Client: Which surface does this 84-residue minibinder cover? The target is the LytR/CpsA/Psr regulator C-terminal domain-containing protein from Carbonactinospora thermoautotrophica.

Target sequence: MSPRNTWGRRHQVTSLVTGGLLVLAACSGGSGSGTAACPAPRPASGDELARLPRGLDLTPVGTVTAVDVPQPGYLAVTVDAKGELPRLTAALSRALERAGYTIAGTEDGGVGADVFFTRGELTAGAAKLTPSKCPGRATITVTLSGPGSSPAP

Starting binder: SKKFEEIIRIFNEFVMFSGDPDKSLNALAKKFGLSPKEAREAVEARRKKLEEVSKKYDLSEEEVEDIVDYIILQKVAEKYERKQ

Predicted complex (target, then binder):
């Protein structure tokens, strides 16, 4: 009854916040202009990419910059992408479908988009697409749980 | 029932990942084959029930949402099973 709080709508976070503590932006020194100072996305390591479910190829969508396992049976994937949200939403939906997921719905929240998806009875996920501070780019967070969240069936 | 447990599980994951119970309920209703009208009705029923329960009981916001979501999801499950 209370799985709603296991990943924590209000208490989630410590794993994702740790990524922010790397302070890589501070090391840059801030020398570029506001519009030109957006570094190329840093790809996730090979070890991180190996955590992706078999068949989930997000390279048509953008650069996978992180793959995290916030708790057993859960997967969080961060993608840095170029393009407009409607096009990225469609590309993400196609990539998920090619990997065997079913799109349950797409929602537009004005300042972003959501893609809800499932696989079978036990795998559920959602992606949140939000504009990046960098012009023409978006941050996509793909989160899922269940058997389809792991690389090995 | 196993279908209801599946519905609750998927709803909770959608809410956890999206942060939006109304969007999650709409997506869930569509997944289980409810029409767009039925999906909107489920979202509206949730909103009305949240107001009703909040006024009637001295519960935390989370407790009110959990109770209401359980009730609404049970109704969604009933509609899904009747269409099968």
């Amino acid at each position: 009854m209370s799985p709603r709080n296991t990943w924590g709508r209000r208490h989630q976070v410590t794993s994702l916040v740790t990524g922010g503590l790397l302070v890589l932006a501070a090391c840059s020194g801030g020398s570029g202009s506001g519009t030109a100072a957006c570094p190329a996305p840093r790809p996730a390591s090979g070890d991180e990419l190996a955590r992706l479910p078999r068949g989930l190829d997000l390279t048509p969508v953008g650069t996978v910059t992180a793959v995290d396992v916030p708790q057993p049976g859960y997967l969080a994937v961060t993608v840095d992408a170029k393009g407009e949200l409607p096009r990225l939403t469609a590309a993400l939906s196609r990539a998920l479908e090619r990997a065997g997921y079913t799109i349950a719905g797409t929602e537009d929240g004005g300042v972003g988009a959501d893609v809800f998806f499932t696989r079978g009875e036990l795998t559920a996920g959602a992606a949140k697409l939000t504009p990046s501070k960098c012009p023409g780019r978006a941050t996509i967070t793909v989160t899922l749980s269940g058997p389809g969240s792991s690389p090995a069936p | 029932s196993k279908k209801f447990e599946e519905i609750i599980r998927i709803f909770n994951e959608f809410v956890m990942f999206s942060g939006d119970p109304d969007k999650s309920l709409n997506a869930l209703a569509k997944k289980f084959g409810l029409s767009p009208k039925e999906a909107r009705e489920a979202v509206e029923a949730r909103r009305k029930k949240l107001e009703e329960v909040s006024k009637k009981y001295d519960l935390s916001e989370e407790e009110v949402e959990d109770i209401v979501d359980y009730i609404i999801l049970q109704k969604v499950a009933e509609k899904y099973e009747r269409k099968q």

Consultant: Mainly a face of beta strands, where binder helices 1 and 2 cover target Y74, A104, F116 and A124, bordered by acidic E107 and D114. All structures and binding outcomes here are computed, and none is measured.

Client: Round 1 makes V15I and K31E. Binder V15 grazes target R9, and K31 hydrogen-bonds to target T118. How does affinity compare with the baseline, our best design so far?

Consultant: It is predicted to fall far short, with no reliable binding pose. Glutamate may replace lysine poorly against T118, though V15I could contribute.

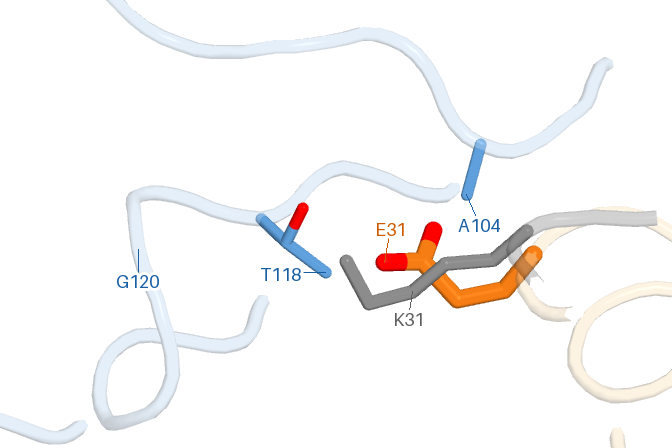
K31E on the baseline pose near target A104, T118 and G120, with the old side chain gray, the new orange and target residues blue. Throughout, dashed lines are the polar contacts of just the one model drawn; the text counts only contacts that most of the models share.

Client: Round 2 makes M16E and F17Y. Binder M16 rests against target W7 and Y74, and F17 against Y74, A124 to A126 and T143 to S145. Would binding be worse or better?

Consultant: Worse, as modelled. E16 loses both aromatic partners and only brushes target Q12. Y17 keeps most of the packing and hydrogen-bonds to S145, which may not repay the lost hydrophobic contact.

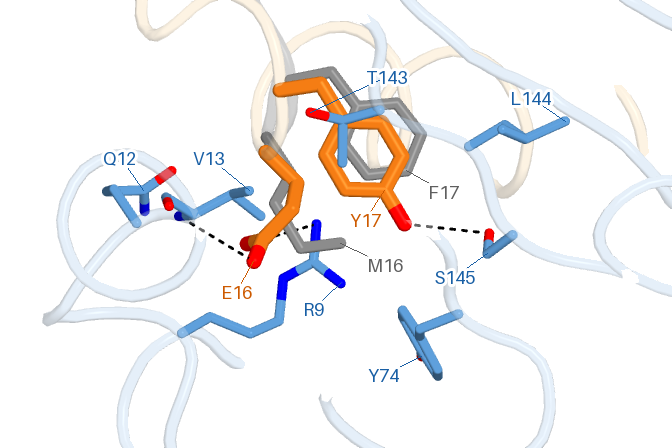
M16E and F17Y with target Q12, Y74, T143 and S145.

Client: Round 3 makes I8D, K23I and K31H. Binder I8 has no steady contact, K23 lies against target E107 and F116 and salt-bridges D114, and K31 meets T118. Is this predicted to bind better?

Consultant: No, far worse, without a dependable pose. Removing a positive charge beside two target acids is a plausible cause.

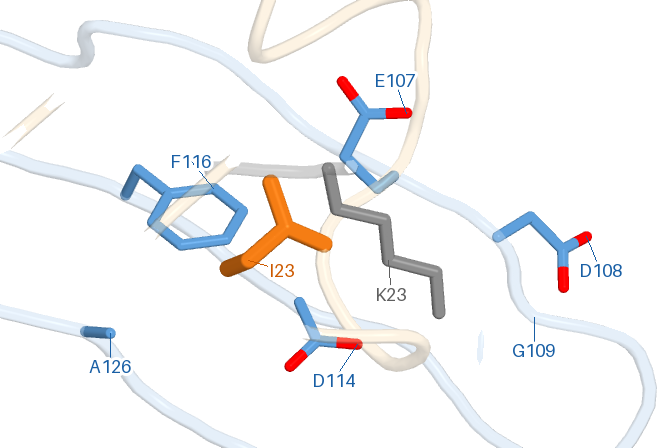
K23I on the baseline pose near target E107, D114 and F116.

Client: Round 4 makes E65L and D66F in helix 4. Binder E65 salt-bridges target R9, while D66 has no regular partner. How does affinity change?

Consultant: It is expected to drop sharply, and no clear pose emerges. Trading acids for hydrophobic groups forfeits the bridge and may leave greasy surface exposed.

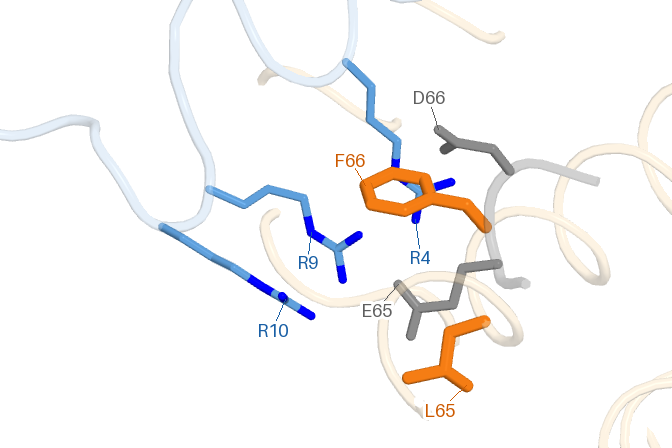
E65L and D66F on the baseline pose near target R4, R9 and R10.

Client: Round 5 makes E13D, K23I and K75E. Binder E13 touches target A124 and hydrogen-bonds to S145, K23 bridges to D114, and K75 lacks steady contact. The predicted consequence?

Consultant: Decline, a large one, with placement uncertain. Losing K23 is again a suspect, although the shorter aspartate might also miss S145.

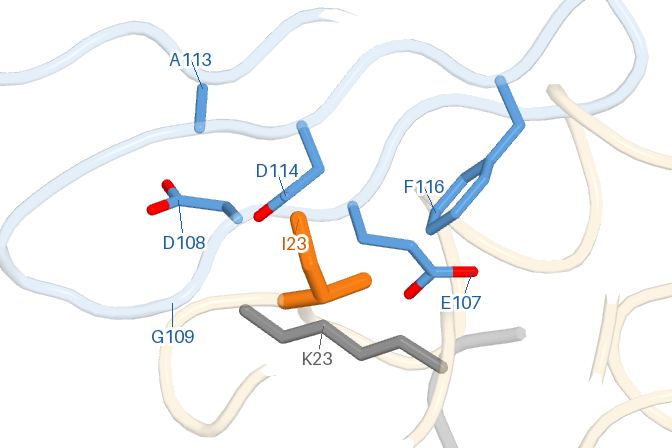
K23I on the baseline pose beside target E107, A113 and D114.

Client: Round 6 makes I10A, P21G and D69F. These binder positions lightly touch target A124, R9 and R4, respectively. How does the variant compare?

Consultant: Its predicted binding is far below the baseline, with no settled pose. Such faint contacts do not explain that.

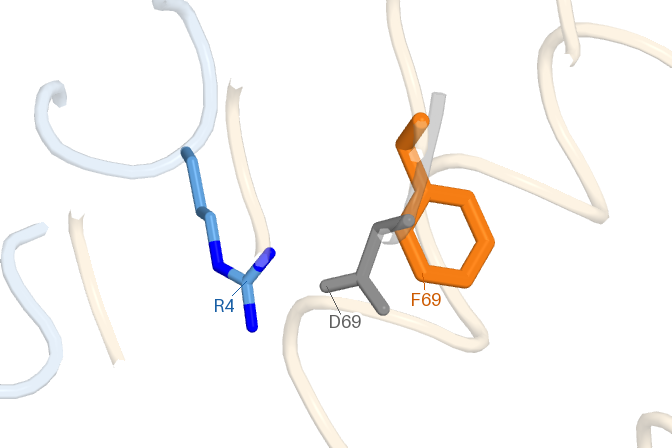
D69F on the baseline pose near target R4.

Client: Round 7 makes R9N, E13K and F14H. The binder's R9 grazes target L122, E13 meets A124 and S145, and F14 nestles among A104, F116, T118 and A124. Worse or better?

Consultant: Far worse in the prediction, and the pose is unresolved. Smaller, more polar histidine may suit that largely nonpolar patch poorly, but its effect is not isolated.

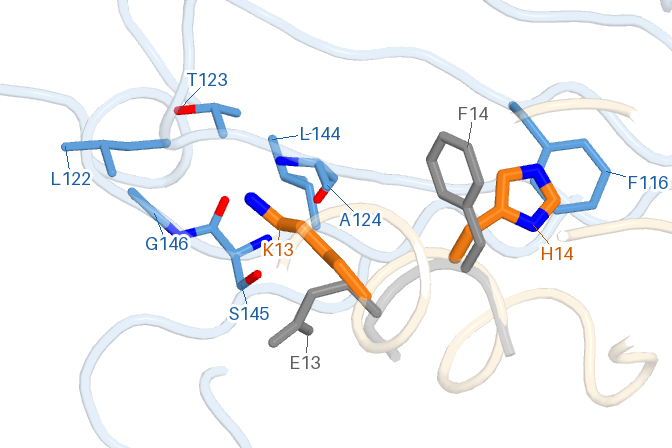
F14H and E13K on the baseline pose near target F116, A124 and S145.

Client: Round 8 makes I10Q and F14K. Binder I10 skims target A124, beside the patch F14 covers. Is this the better binder?

Consultant: No, it is predicted far worse, with no convincing pose. Lysine would probably bury a charge where an aromatic ring meets target F116.

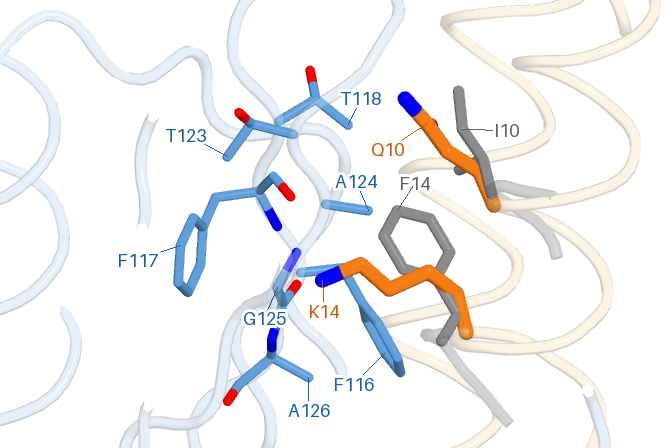
F14K and I10Q on the baseline pose near target F116, T118 and A124.

Client: Round 9 makes P21S and E65Q. Binder P21 brushes target R9, the salt-bridge partner of E65. The predicted consequence, briefly?

Consultant: Steep decline, without a reliable placement. Neutral glutamine cannot keep the charge pairing, and replacing proline might alter the start of helix 2.

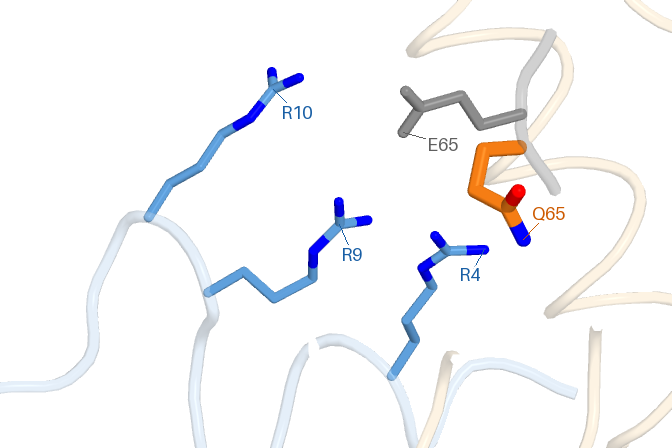
E65Q on the baseline pose near target R4, R9 and R10.

Client: Round 10 makes I8R, I10K and Y70F. Binder I8 and Y70 have no steady contacts, and I10 just reaches target A124. What happens to affinity?

Consultant: Computed affinity falls greatly, and no pose is trustworthy. The old contacts offer little explanation.

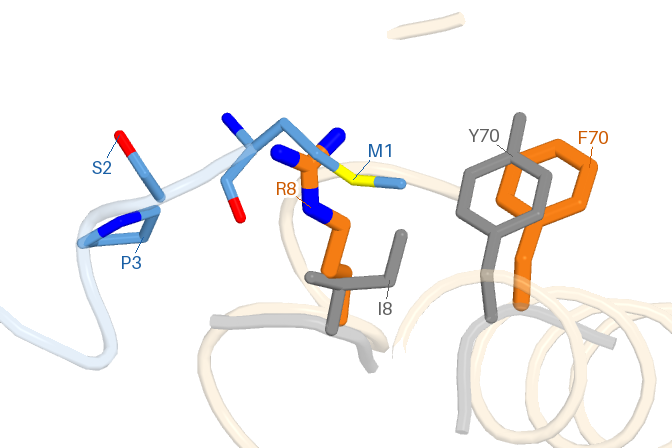
Y70F and I8R on the baseline pose near target M1, S2 and P3.

Client: Round 11 makes E62D and E65S. Binder E62 grazes target R10, and E65 pairs with target R9. How does this compare with the baseline?

Consultant: It is predicted to fall far short, with no clear pose. Each E65 replacement so far fares badly, suggesting its charge helps the starting design, though none comes alone.

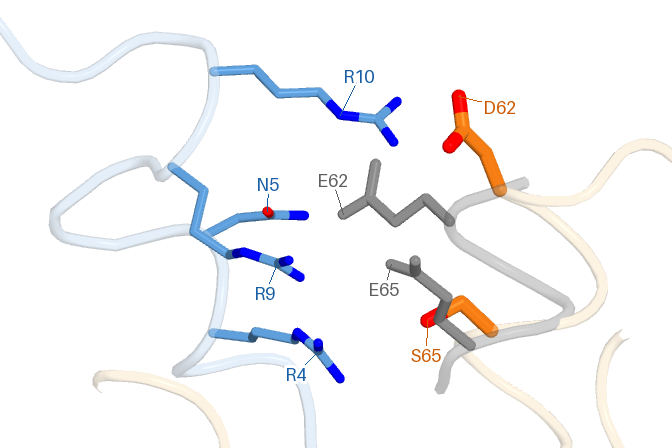
E65S and E62D on the baseline pose near target R9 and R10.

Client: Round 12 makes F17W and D69W. Binder F17 lies over target G125 and its neighbours, while D69 brushes R4. Would binding worsen or improve?

Consultant: It is expected to worsen greatly, with the pose undetermined. Tryptophan may be too bulky for a site so close to the target's backbone.

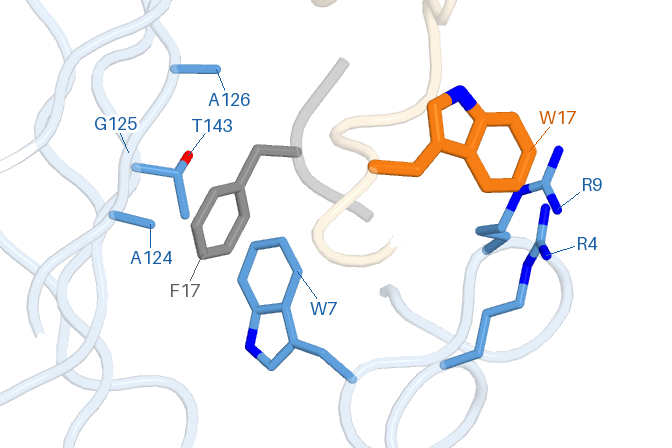
F17W on the baseline pose near target W7, G125 and T143.

Client: Round 13 makes N12Q, A27G and E62Y. Binder A27 sits against target F116, while N12 and E62 skim R4 and R10. Is binding predicted to improve?

Consultant: No, it is much worse, lacking a dependable pose. Glycine removes the methyl group against F116 and may loosen helix 2, though the other mutations could matter.

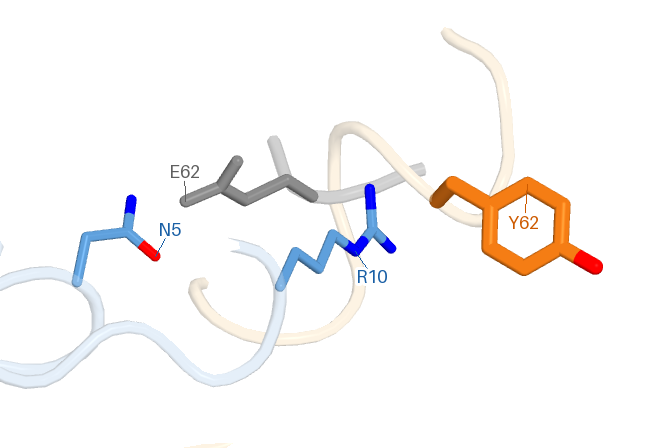
E62Y on the baseline pose near target N5 and R10.

Client: Round 14 makes M16Q and K23F. Binder M16 contacts target W7 and Y74, and K23 contacts E107, D114 and F116. The predicted effect, in short?

Consultant: A large decline, with no settled pose. Phenylalanine could pack against F116 but cannot pair with D114, and glutamine may weaken the packing at position 16.

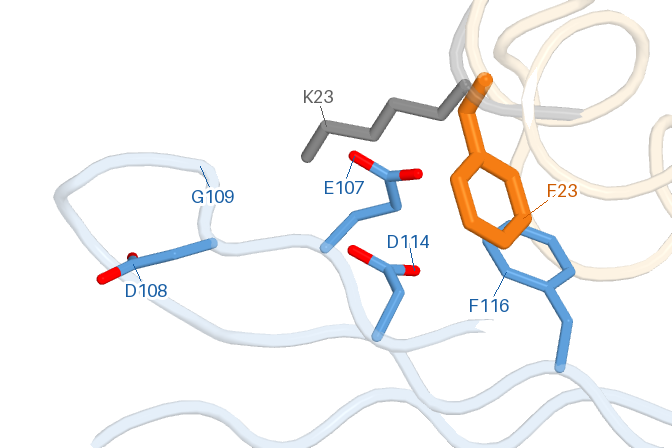
K23F on the baseline pose near target E107, D114 and F116.

Client: Round 15 makes I8D, I10T and K31H. Binder I8 lacks a steady partner, I10 grazes target A124, and K31 bonds to T118. How does affinity change?

Consultant: Predicted affinity rises greatly, and all three mutations enter the baseline. D8 salt-bridges target R4, T10 lightly touches T118 and A124, and H31 keeps the T118 contacts while adding packing against A104. Any of these may help. Round 3 shares I8D and K31H, so the contrast points to keeping K23, gaining T10, or both.

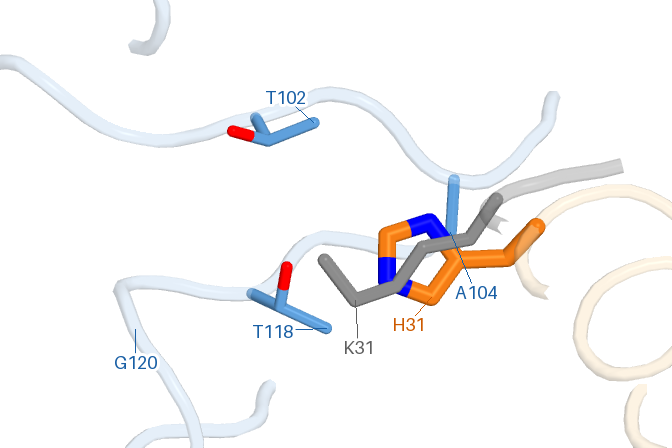
K31H with target T102, A104, T118 and G120.

Client: Round 16 makes K23E and A27D. Both binder positions lie against target F116, and K23 bridges to D114. How does this compare with the new baseline?

Consultant: It falls far short in the prediction, with no credible pose. The added acids probably repel target E107 and D114, and aspartate is a poor partner for F116.

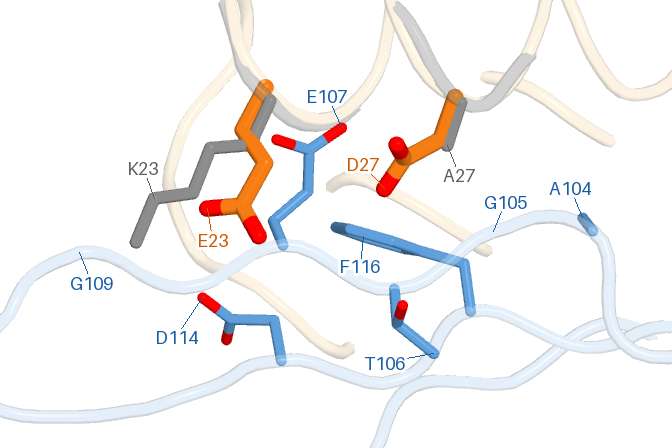
K23E and A27D on the baseline pose near target E107, D114 and F116.

Client: Round 17 makes E13K, S24T and Y70F. Binder E13 meets target A124 and S145, S24 grazes F116, and Y70 now rests against R4. Worse or better?

Consultant: Far worse, as computed. K13 keeps both partners and adds a hydrogen bond to the backbone of target L122, while T24 still grazes F116. F70 only brushes R4. Binder F14 gains target G125, but F17 loses S145. These modest shifts do not readily explain so large a drop.

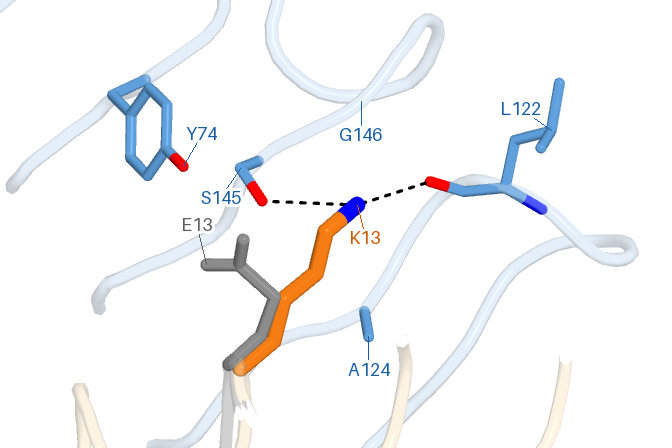
E13K with target L122, A124 and S145.

Client: Round 18 makes D8R and E13I. Binder D8 salt-bridges target R4, and E13 touches A124 and hydrogen-bonds to S145. Is this the better binder?

Consultant: Yes, predicted better, and both mutations are kept. R8 has no steady contact, and I13 lies against A124 without the hydrogen bond. Isoleucine may suit that nonpolar spot better than a charged group, though neither mutation is tested alone.

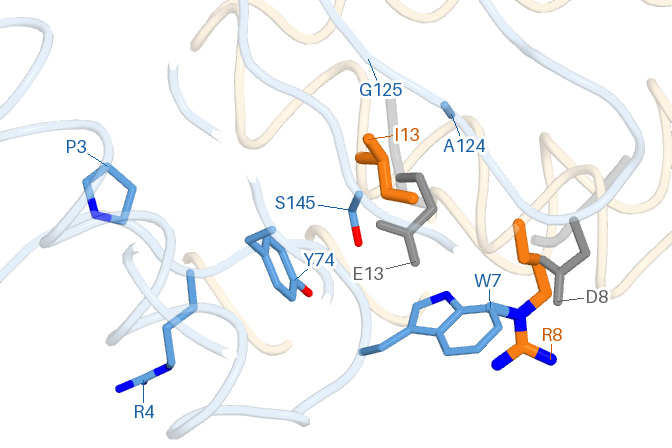
E13I and D8R with target R4, A124 and S145.

Client: Which design is best overall?

Consultant: The round 18 design, carrying I8R, I10T, E13I and K31H. It is predicted to bind far better than the start, with a confidently modelled interface.

Its sequence: SKKFEEIRRTFNIFVMFSGDPDKSLNALAKHFGLSPKEAREAVEARRKKLEEVSKKYDLSEEEVEDIVDYIILQKVAEKYERKQ

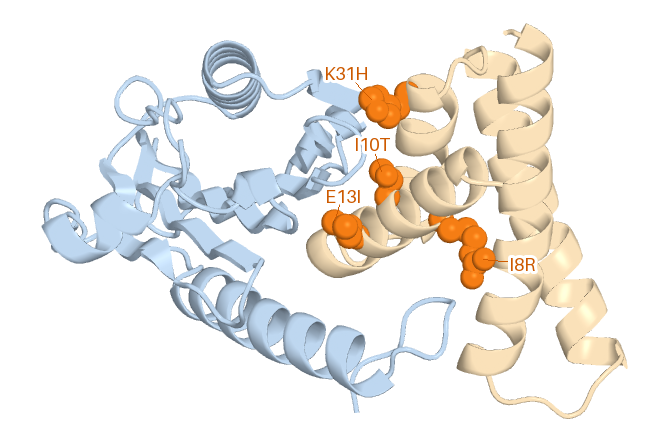
The whole final complex, with the target pale blue, the binder pale orange and side chains differing from the start as orange spheres.

Client: What does this target want from a binder?

Consultant: The predictions favor a hydrophobic face on helix 1, with F14 against target A104, F116 and T118, F17 against Y74 and G125, and I13 against A124. On helix 2 they favor positive K23 beside target D114, small A27 against F116, and H31 against A104 and T118. Binder R9, S18 and N26 add hydrogen bonds to target E121, K128 and E107. Salt bridges to the target's N-terminal arginines appear dispensable, since the final design has none.

Because mutations always come in groups, these preferences are inferences. The predictions argue against polar replacements for F14, larger rings at 17, losing the positive charge at 23, and placing acids opposite target E107 and D114.